Mutations in an antibody Fv against a bacterial biotin carboxyl carrier protein

The binder covers a surface of strands and adjoining loops, where a patch of aliphatic side chains is bordered by lysines and glutamates. This surface belongs to the biotin carboxyl carrier protein subunit of a bacterial acetyl-CoA carboxylase, and the binder is an antibody Fv. All structures and binding changes described here come from computational prediction, not from measurement.

Target sequence: MLSPMPGKIITVLVKSGDVVKKGDTLLIMEAMKMEHAIKASKDGKVIKVFFEEGEQIEGGIELVEMEN

Starting design: VH: QVQLQQSGAELVKPGASVKLSCKASGYTFTDYYMNWVRQRPEQGLEWIGWIDPEDGETQYNEKFKGKATLTTDTSSSTAYMQLSRLTSEDSAVYFCARSELHSALDYWGQGTLVTVSA VL: DIVMTQSPATLSVTPGDRVSLSCRASQSIDVKLHWYQQKSHESPRLLIKYAKKLQSGIPSRFSGSGSGSDFTLSINSVEPEDVGVYYCQNYYNEISTFGAGTKLELK

The predicted pose of the binder on its target:
């Protein structure tokens, strides 16, 4: 799961070990005064969440690692 | 350590205006929106509007357009709300509350009681 | 405009009860739903943001669930200090809306 643009993590809604469905919101980030929901692209298990609330991130960086 | 300290109670006559203040401390004032919320006696919460202290942008609940005017003074980390043409329906407690963008209201002031009485 | 409907309006409980408070949005708001507690003569306090994210300093007996239009605040073992009014809130198109509240009281 990659960030679509540079921004700030507003909240993280999942942790390692969580099972998610396609379309579930994993985290909320802010860019250009807009909130963006980062959603699961597939069903699966969350392996790792790379960032915490409040961190600045670059575009195209991996935010969440999913099990294959 | 985030604190929002609101100004003291107001007793005013119908038709008057009042300017309420909300002084912020413990965080970078311009990084967060300031929201205002009304609570009339024994009633629920009504969102009035927000202001972005960084550029002065505002958004209002349509119900409060023309009634409330939001401003800030970044040098003193203080948000203001002016209420105009007061009537008895404006008697309420008014809260300020901080948010990151259009998110949750994570810290609240103690509220300011406004009583409009002839 | 989004209407937030909270139920029940009042909930009478005994300490130790597990309780659930409902909040329904008139249209889907994804997870953009926040919960507040207001005790008598106090300011509201944020309990949960984005449907399920428990805030720092809030007891773990509180939890939130739901997405879309149906949301629940749960208290798994009510304590006397939990008496108060609980509000849900959302933002839509930069406009915020609160529900009417659920009053939690002791029997």
């Amino acid at each position: 799961m990659l960030s679509p643009m540079p921004g700030k993590i507003i909240t993280v809604l999942v942790k390692s070990g969580d099972v998610v469905k396609k379309g579930d919101t994993l985290l909320i980030m802010e860019a250009m005064k807009m909130e963006h929901a980062i959603k699961a692209s597939k069903d699966g298990k969350v392996i790792k969440v790379f960032f915490e609330e409040g961190e600045q991130i670059e575009g195209g960086i991996e935010l969440v690692e999913m099990e294959n | 350590q985030v604190q929002l300290q609101q100004s003291g109670a107001e007793l005013v006559k119908p038709g008057a205006s009042v300017k309420l203040s909300c002084k912020a401390s413990g965080y970078t004032f311009t990084d967060y929106y300031m929201n205002w919320v009304r609570q009339r006696p024994e009633q629920g919460l009504e969102w009035i509007g927000w202001i972005d202290p960084e550029d002065g942008e505002t958004q209002y609940n349509e119900k409060f357009k023309g009634k409330a005017t939001l401003t800030t003074d970044t040098s003193s980390s203080t948000a203001y709300m002016q209420l105009s043409r007061l009537t008895s329906e404006d008697s309420a407690v008014y809260f300020c509350a901080r948010s990151e963008l259009h998110s949750a209201l994570d810290y609240w002031g103690q509220g300011t009681l406004v009583t409009v009485s002839a | 405009d989004i209407v937030m409907t909270q139920s029940p309006a009042t909930l009478s409980v005994t300490p130790g009860d597990r309780v659930s408070l409902s909040c329904r949005a008139s249209q889907s708001i994804d997870v953009k739903l926040h919960w507040y507690q207001q005790k008598s003569h106090e300011s509201p306090r944020l309990l949960i943001k984005y449907a399920k994210k428990l805030q720092s300093g809030i007891p773990s007996r509180f939890s939130g669930s739901g997405s879309g239009s149906d949301f629940t605040l749960s208290i798994n073992s009510v304590e006397p200090e939990d008496v108060g009014v609980y509000y849900c809130q959302n933002y839509y198109n930069e406009i915020s809306t609160f529900g009417a509240g659920t009053k939690l009281e002791l029997k």

Residues are numbered sequentially along each chain, without an antibody numbering scheme. Binder residues are labelled heavy-chain or light-chain, and all other residues belong to the target.

In the starting model, heavy-chain D52, D55 and E57 in CDR-H2 form salt bridges with K33. In CDR-H3, heavy-chain E100 pairs with K8 and rests on I10, while heavy-chain L101 lies against E30 and K33. Light-chain Y50 in CDR-L2 covers I10, T11, L13 and I28 and hydrogen-bonds to E35. Near it, light-chain K52 and K53 bond to the target backbone, and framework residue light-chain K49 pairs with E53. Light-chain D30 and V31 in CDR-L1 meet T25, with the aspartate also reaching K39. Each mutant is made from the best design so far, called the incumbent, and is compared with it.

Mutant 1. With light-chain V to P at position 31, the complex is predicted to be far weaker than the incumbent, here the starting design. The valine rests against T25, whereas the proline mutant cannot be placed on the target with confidence. Proline restricts the backbone and removes an amide hydrogen, so it may distort CDR-L1 as well as alter that contact.

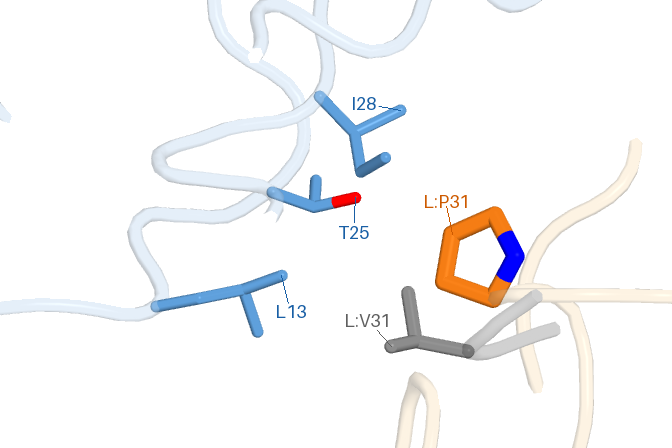
Light-chain V to P at position 31 near L13, T25 and I28, with the old side chain in gray, the new one in orange and target residues in blue. Throughout, dashed lines are the polar contacts of just the one model drawn; the text counts only contacts that most of the models share.

Mutant 2. Given heavy-chain D to V at position 55 and light-chain Y to I at position 50, affinity will probably fall sharply. No reliable binding arrangement emerges. Valine cannot keep the aspartate's salt bridge to K33. Isoleucine is hydrophobic, but it lacks both the broad ring that covers I10, T11, L13 and I28 and the hydroxyl that bonds to E35. Either loss could be responsible.

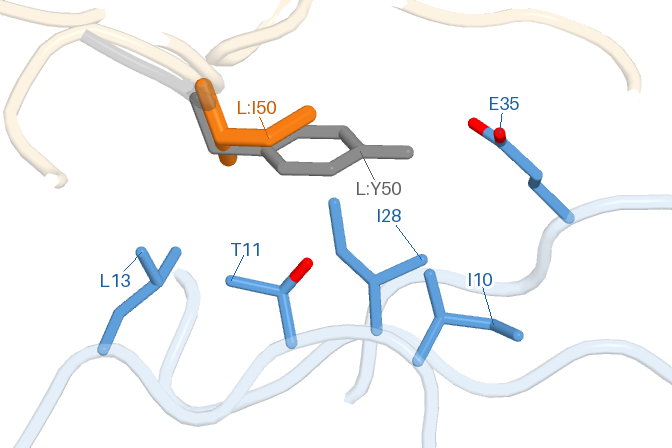
Light-chain Y to I at position 50, shown with target I10, T11, L13, I28 and E35.

Mutant 3. Computationally, the binder carrying heavy-chain L to S at position 101 compares favorably with the incumbent. The leucine lies against E30 and K33, while the serine meets E35 and hydrogen-bonds to it. Other contacts appear too: heavy-chain Y33 bonds to E30, heavy-chain E100 settles against K8, and heavy-chain H102 against K33. In this background, a small hydroxyl side chain seems to suit the acidic surroundings and let its neighbors approach. This mutant becomes the incumbent.

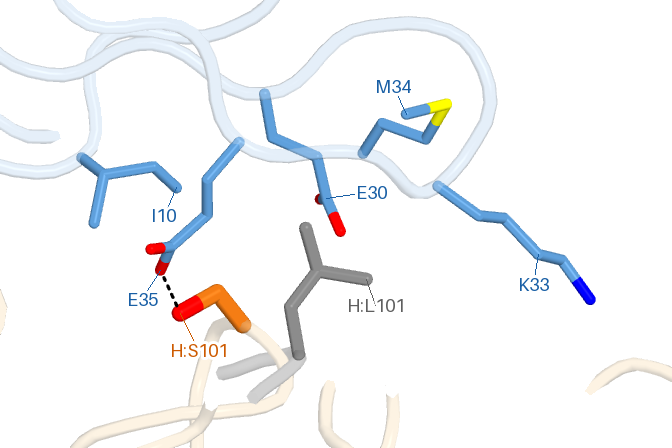
Heavy-chain L to S at position 101, shown with target I10, E30, K33, M34 and E35.

Mutant 4. The mutation is light-chain D to E at position 30, and predicted affinity worsens. Both acids form a salt bridge with K39, but only the aspartate also hydrogen-bonds to T25. The extra methylene probably carries the carboxylate out of the position from which it can serve both partners, so conserving charge is not enough. The aspartate stays.

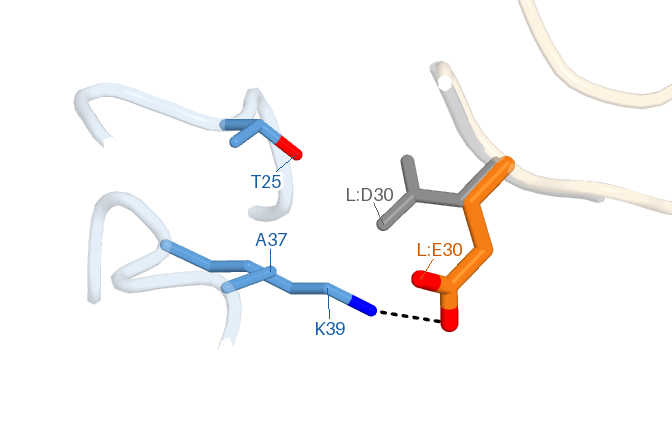
Light-chain D to E at position 30, shown with target T25, A37 and K39.

Mutant 5. With heavy-chain Y to L at position 33 and heavy-chain S to N at position 101, the modelled complex binds less tightly than the incumbent. The leucine, in CDR-H1, has no lasting contact in place of the tyrosine's hydrogen bond to E30. The asparagine rests on E30 and gives up the serine's bond to E35, and heavy-chain E100 no longer lies against K8. The lost bonds to the target's glutamates are a plausible cause, though the two mutations cannot be separated.

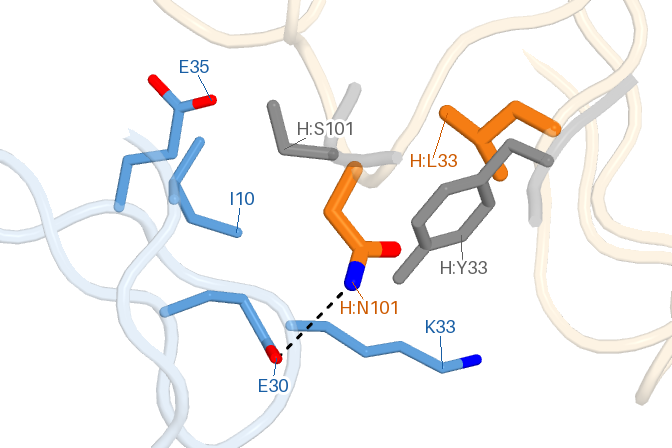
Heavy-chain S to N at position 101 and Y to L at position 33, shown with target I10, E30, K33 and E35.

Mutant 6. On combining heavy-chain H to S at position 102 with light-chain K to F at position 32, affinity is expected to increase. The lysine only grazes E35, whereas the phenylalanine lies against I28, E35 and A37, extending coverage of the aliphatic patch. The serine trades the histidine's contact with K33 for a faint approach to E30, K33 and E35. Elsewhere, heavy-chain S103 gains a hydrogen bond to E35 and heavy-chain E57 closes on K33, while heavy-chain E100 loses its packing against K8. The ring is an attractive explanation, but the gain belongs to the pair, and both mutations are carried forward.

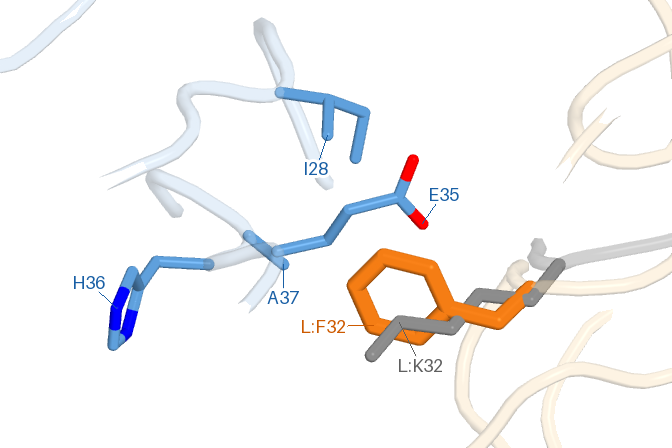
Light-chain K to F at position 32, shown with target I28, E35, H36 and A37.

Mutant 7. The binder carrying heavy-chain S to L at position 101 and light-chain Y to E at position 91 outperforms the incumbent in the computation. The restored leucine exchanges the serine's contacts with I10 and E35 for packing against E30, K33 and M34. Heavy-chain Y33 moves from bonding with E30 to resting on K33, while heavy-chain S103 loses its bond to E35 and heavy-chain E57 its packing on K33. In CDR-L3, the glutamate replaces a tyrosine with no persistent contact and sits near E35, a like-charge pairing that does not explain a gain. Given mutant 3, the preference at heavy-chain position 101 may depend on the surrounding residues. Both mutations enter the incumbent.

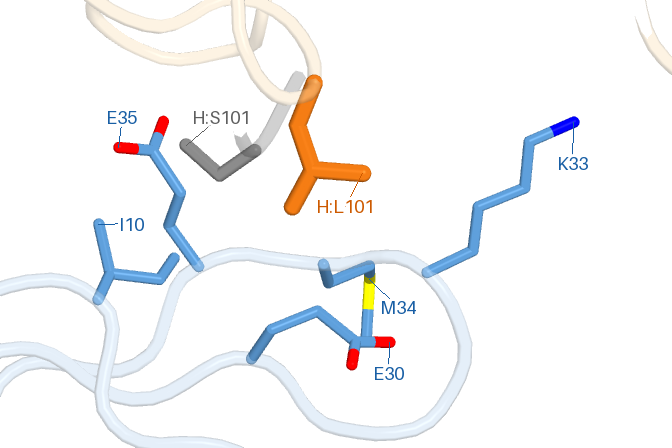
Heavy-chain S to L at position 101, shown with target I10, E30, K33, M34 and E35.

Mutant 8. The mutations are heavy-chain Y to D at position 33 and heavy-chain E to W at position 100, and modelled affinity declines. The tyrosine rests on K33, but the shorter aspartate finds no stable partner despite its complementary charge. Tryptophan lies against K8 and I10 without the glutamate's salt bridge, and heavy-chain E57 loses its bridge to K33. Added bulk apparently does not make up for these losses.

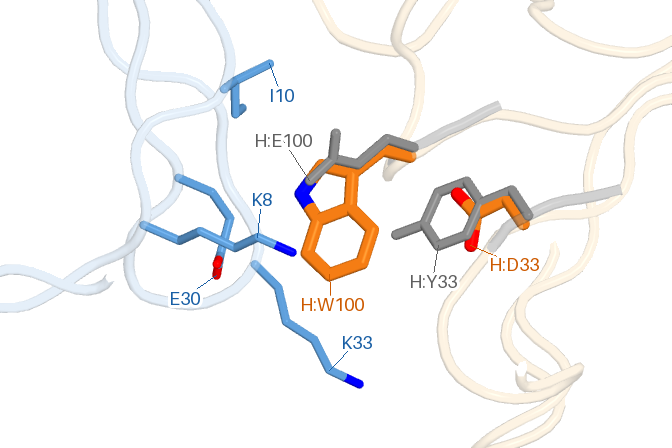
Heavy-chain E to W at position 100 and Y to D at position 33, shown with target K8, I10, E30 and K33.

Mutant 9. With light-chain Y to E at position 50 and light-chain K to S at position 52, the complex is predicted to bind much less tightly than the incumbent. Its geometry is too uncertain to assign contacts. In the incumbent's arrangement, the glutamate would put a charge on the aliphatic patch and near E35. The serine would probably be too short to reproduce the lysine's packing on L13 and its bond to that residue's backbone.

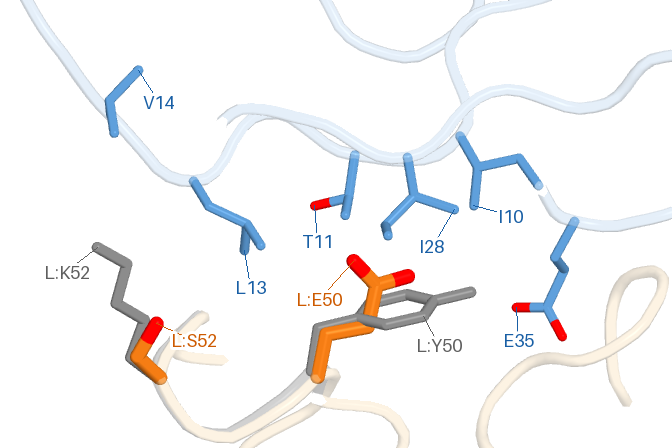
Light-chain Y to E at position 50 and K to S at position 52, laid onto the earlier design's pose, with target I10, T11, L13, V14, I28 and E35.

Mutant 10. With heavy-chain E to D at position 100 and heavy-chain L to Q at position 101, affinity will probably drop steeply. The aspartate keeps the salt bridge to K8 but no longer rests on I10, as might be expected of a shorter chain. The glutamine touches E30 without the leucine's contacts to K33 and M34, and heavy-chain Y33 also leaves K33. Charge pairing at K8 thus survives while the nonpolar contact around it shrinks.

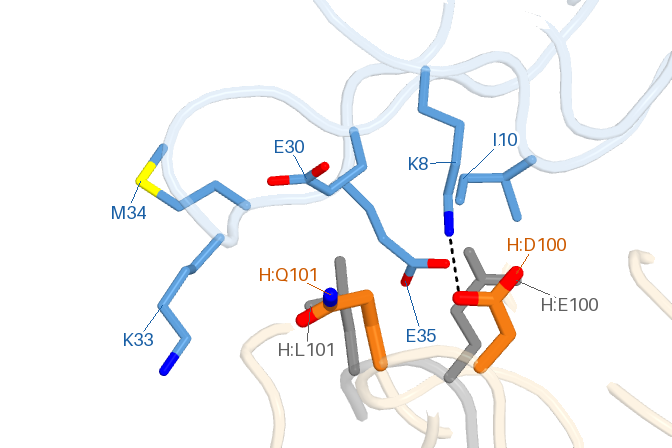
Heavy-chain L to Q at position 101 and E to D at position 100, shown with target K8, I10, E30, K33, M34 and E35.

Mutant 11. Computationally, the binder carrying light-chain K to Y at position 49 and light-chain Y to E at position 50 compares very unfavorably with the incumbent. Again the Fv has no dependable placement. The mutations remove the lysine that pairs with E53 and the ring that covers the aliphatic patch. A tyrosine one position earlier does not appear to stand in for that ring.

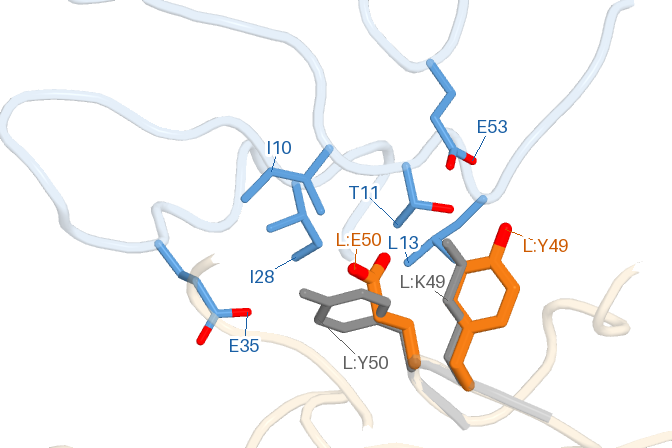
Light-chain Y to E at position 50 and K to Y at position 49, laid onto the earlier design's pose, with target I10, T11, L13, I28, E35 and E53.

Mutant 12. The sole mutation is heavy-chain L to Q at position 101, and predicted affinity worsens greatly. The glutamine still meets E30 and K33 but misses M34. Heavy-chain Y33 loses K33, while light-chain Y50 gains packing against E35. In this background, the site seems to prefer a branched hydrocarbon to an amide of similar size. Because this mutation is so costly alone, mutant 10 says little about aspartate at heavy-chain position 100.

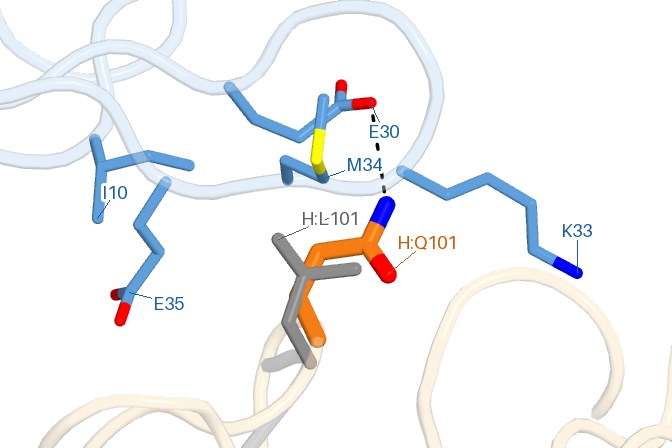
Heavy-chain L to Q at position 101, shown with target I10, E30, K33, M34 and E35.

Mutant 13. With heavy-chain Y to R at position 33 and light-chain Y to S at position 50, the computed complex is much weaker than the incumbent. The arginine makes no sustained contact, perhaps because its charge is unsuited to the vicinity of K33. The serine touches and hydrogen-bonds to T11 but leaves I10, L13, I28 and E35. New contacts form between heavy-chain S102 and E35, light-chain V31 and I28, and light-chain K49 and the I10 backbone, but they apparently cannot replace the two rings.

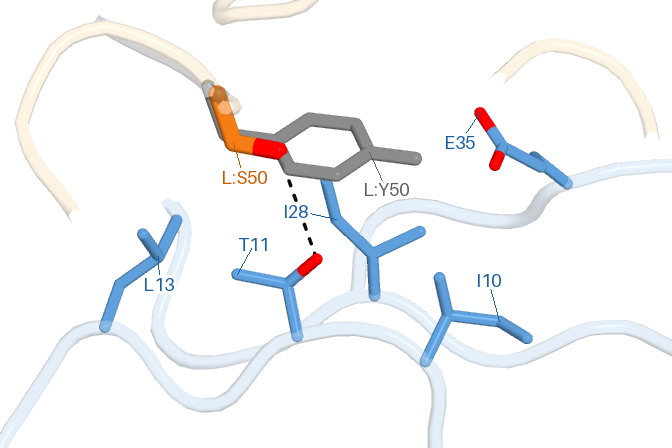
Light-chain Y to S at position 50, shown with target I10, T11, L13, I28 and E35.

Mutant 14. On changing light-chain E to H at position 91, affinity is expected to decrease. The histidine replaces the like-charge approach to E35 with a hydrogen bond, and light-chain Y50 gains packing on E35. Both changes look favorable, so the contacts do not account for the outcome. The glutamate is retained.

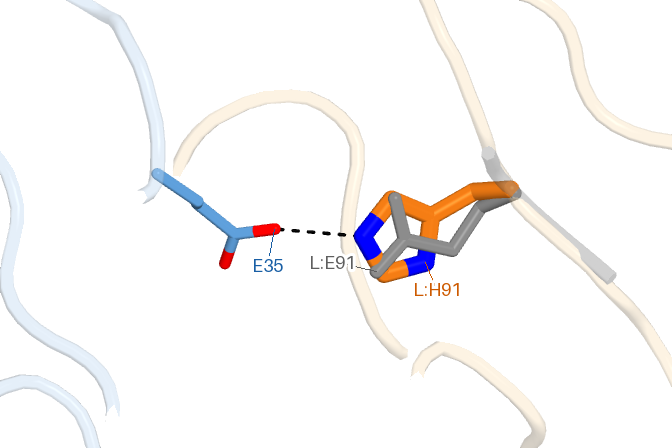
Light-chain E to H at position 91, shown with target E35.

Mutant 15. The binder carrying heavy-chain E to Q at position 100 and light-chain F to L at position 32 falls far behind the incumbent in the computation. The glutamine keeps the contact with I10 but has no charge to pair with K8. The leucine only brushes E35, whereas the phenylalanine lies against both I28 and E35. Heavy-chain D52 gains packing on K33, which seems small compensation. Both substitutions look conservative, yet each removes an interaction, and their shares of the loss are unknown.

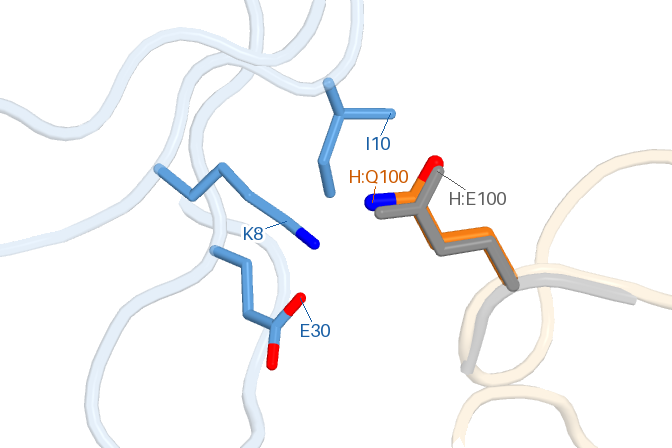
Heavy-chain E to Q at position 100, shown with target K8, I10 and E30.

Mutant 16. The mutations are heavy-chain D to Y at position 52 and light-chain Y to R at position 50, and modelled affinity is far lower. No convincing pose is found. The first mutation replaces an acid paired with K33 by a bulky neutral ring. The second could in principle pair with E35, but it would lay a flexible, charged side chain across the aliphatic patch.

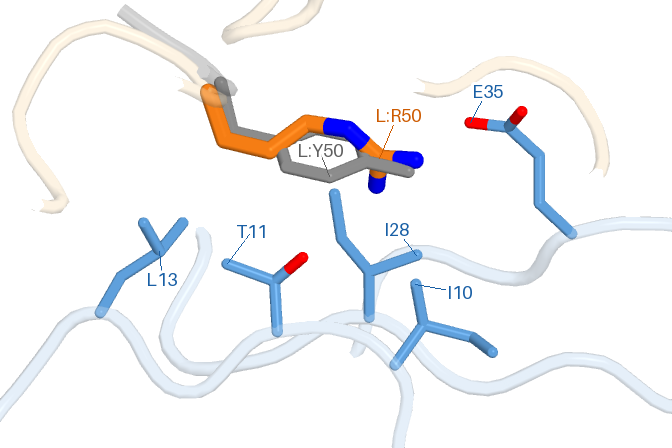
Light-chain Y to R at position 50, shown with target I10, T11, L13, I28 and E35.

Mutant 17. With heavy-chain D to T at position 52 and heavy-chain E to M at position 100, the complex is predicted to bind less tightly than the incumbent. Neither new residue holds a contact, so their salt bridges to K33 and K8 disappear, along with the glutamate's packing on I10. Heavy-chain Y33 and E57 also disengage from K33, although heavy-chain S103 gains a bond to E35. The result is consistent with these acids anchoring the heavy chain to the target's lysines.

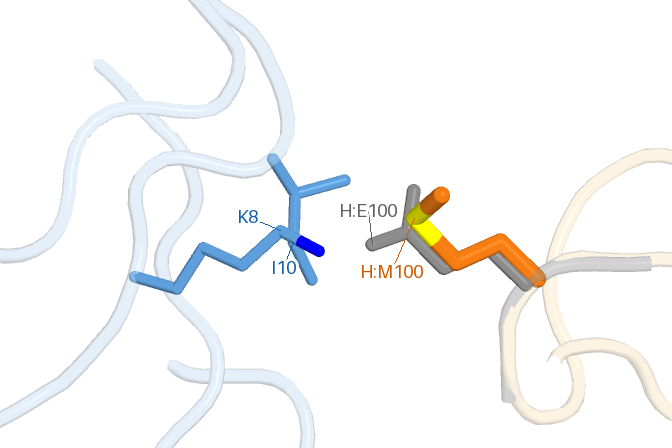
Heavy-chain E to M at position 100, shown with target K8 and I10.

The best design overall is mutant 7. It differs from the start by heavy-chain H to S at position 102, light-chain K to F at position 32 and light-chain Y to E at position 91, with heavy-chain position 101 back at leucine. Its predicted binding is far better than that of the starting design, and its modelled interface is of moderate confidence.

Final design: VH: QVQLQQSGAELVKPGASVKLSCKASGYTFTDYYMNWVRQRPEQGLEWIGWIDPEDGETQYNEKFKGKATLTTDTSSSTAYMQLSRLTSEDSAVYFCARSELSSALDYWGQGTLVTVSA VL: DIVMTQSPATLSVTPGDRVSLSCRASQSIDVFLHWYQQKSHESPRLLIKYAKKLQSGIPSRFSGSGSGSDFTLSINSVEPEDVGVYYCQNEYNEISTFGAGTKLELK

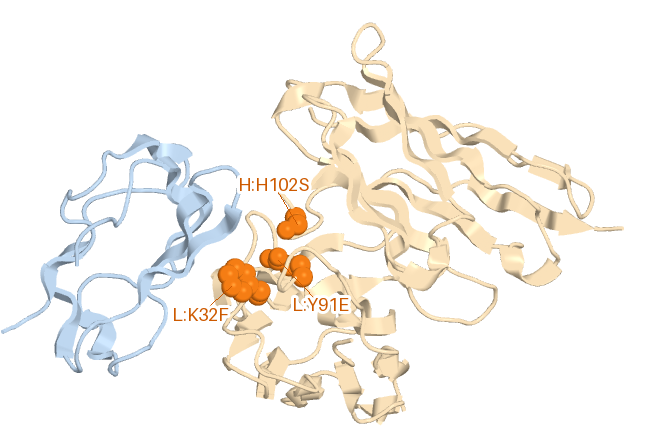
The whole final complex, with the target in pale blue, the binder in pale orange and side chains that differ from the start as orange spheres.

For this target, the predictions favor aromatic cover over the aliphatic patch. Light-chain Y50 spans I10, T11, L13 and I28 and bonds to E35, and light-chain F32 adjoins it on I28 and E35. Every mutant that replaces either ring is predicted to bind far worse, although each also carries a second mutation.

Around the patch, the predictions favor complementary charges of the right reach: heavy-chain D52, D55 and E57 at K33, heavy-chain E100 at K8, light-chain D30 between K39 and T25, and light-chain K49 at E53. In the final background, they favor leucine at heavy-chain position 101 against E30, K33 and M34, with heavy-chain Y33 also on K33. They also prefer glutamate to histidine at light-chain position 91, for reasons the contacts leave open.

The changes to avoid, on these predictions, are proline at light-chain position 31, a longer acid at light-chain position 30 and glutamine at heavy-chain position 101, each unfavorable on its own. The paired mutants further argue against neutralizing the acids that face K8 and K33, or exchanging the rings on the patch for smaller or charged side chains.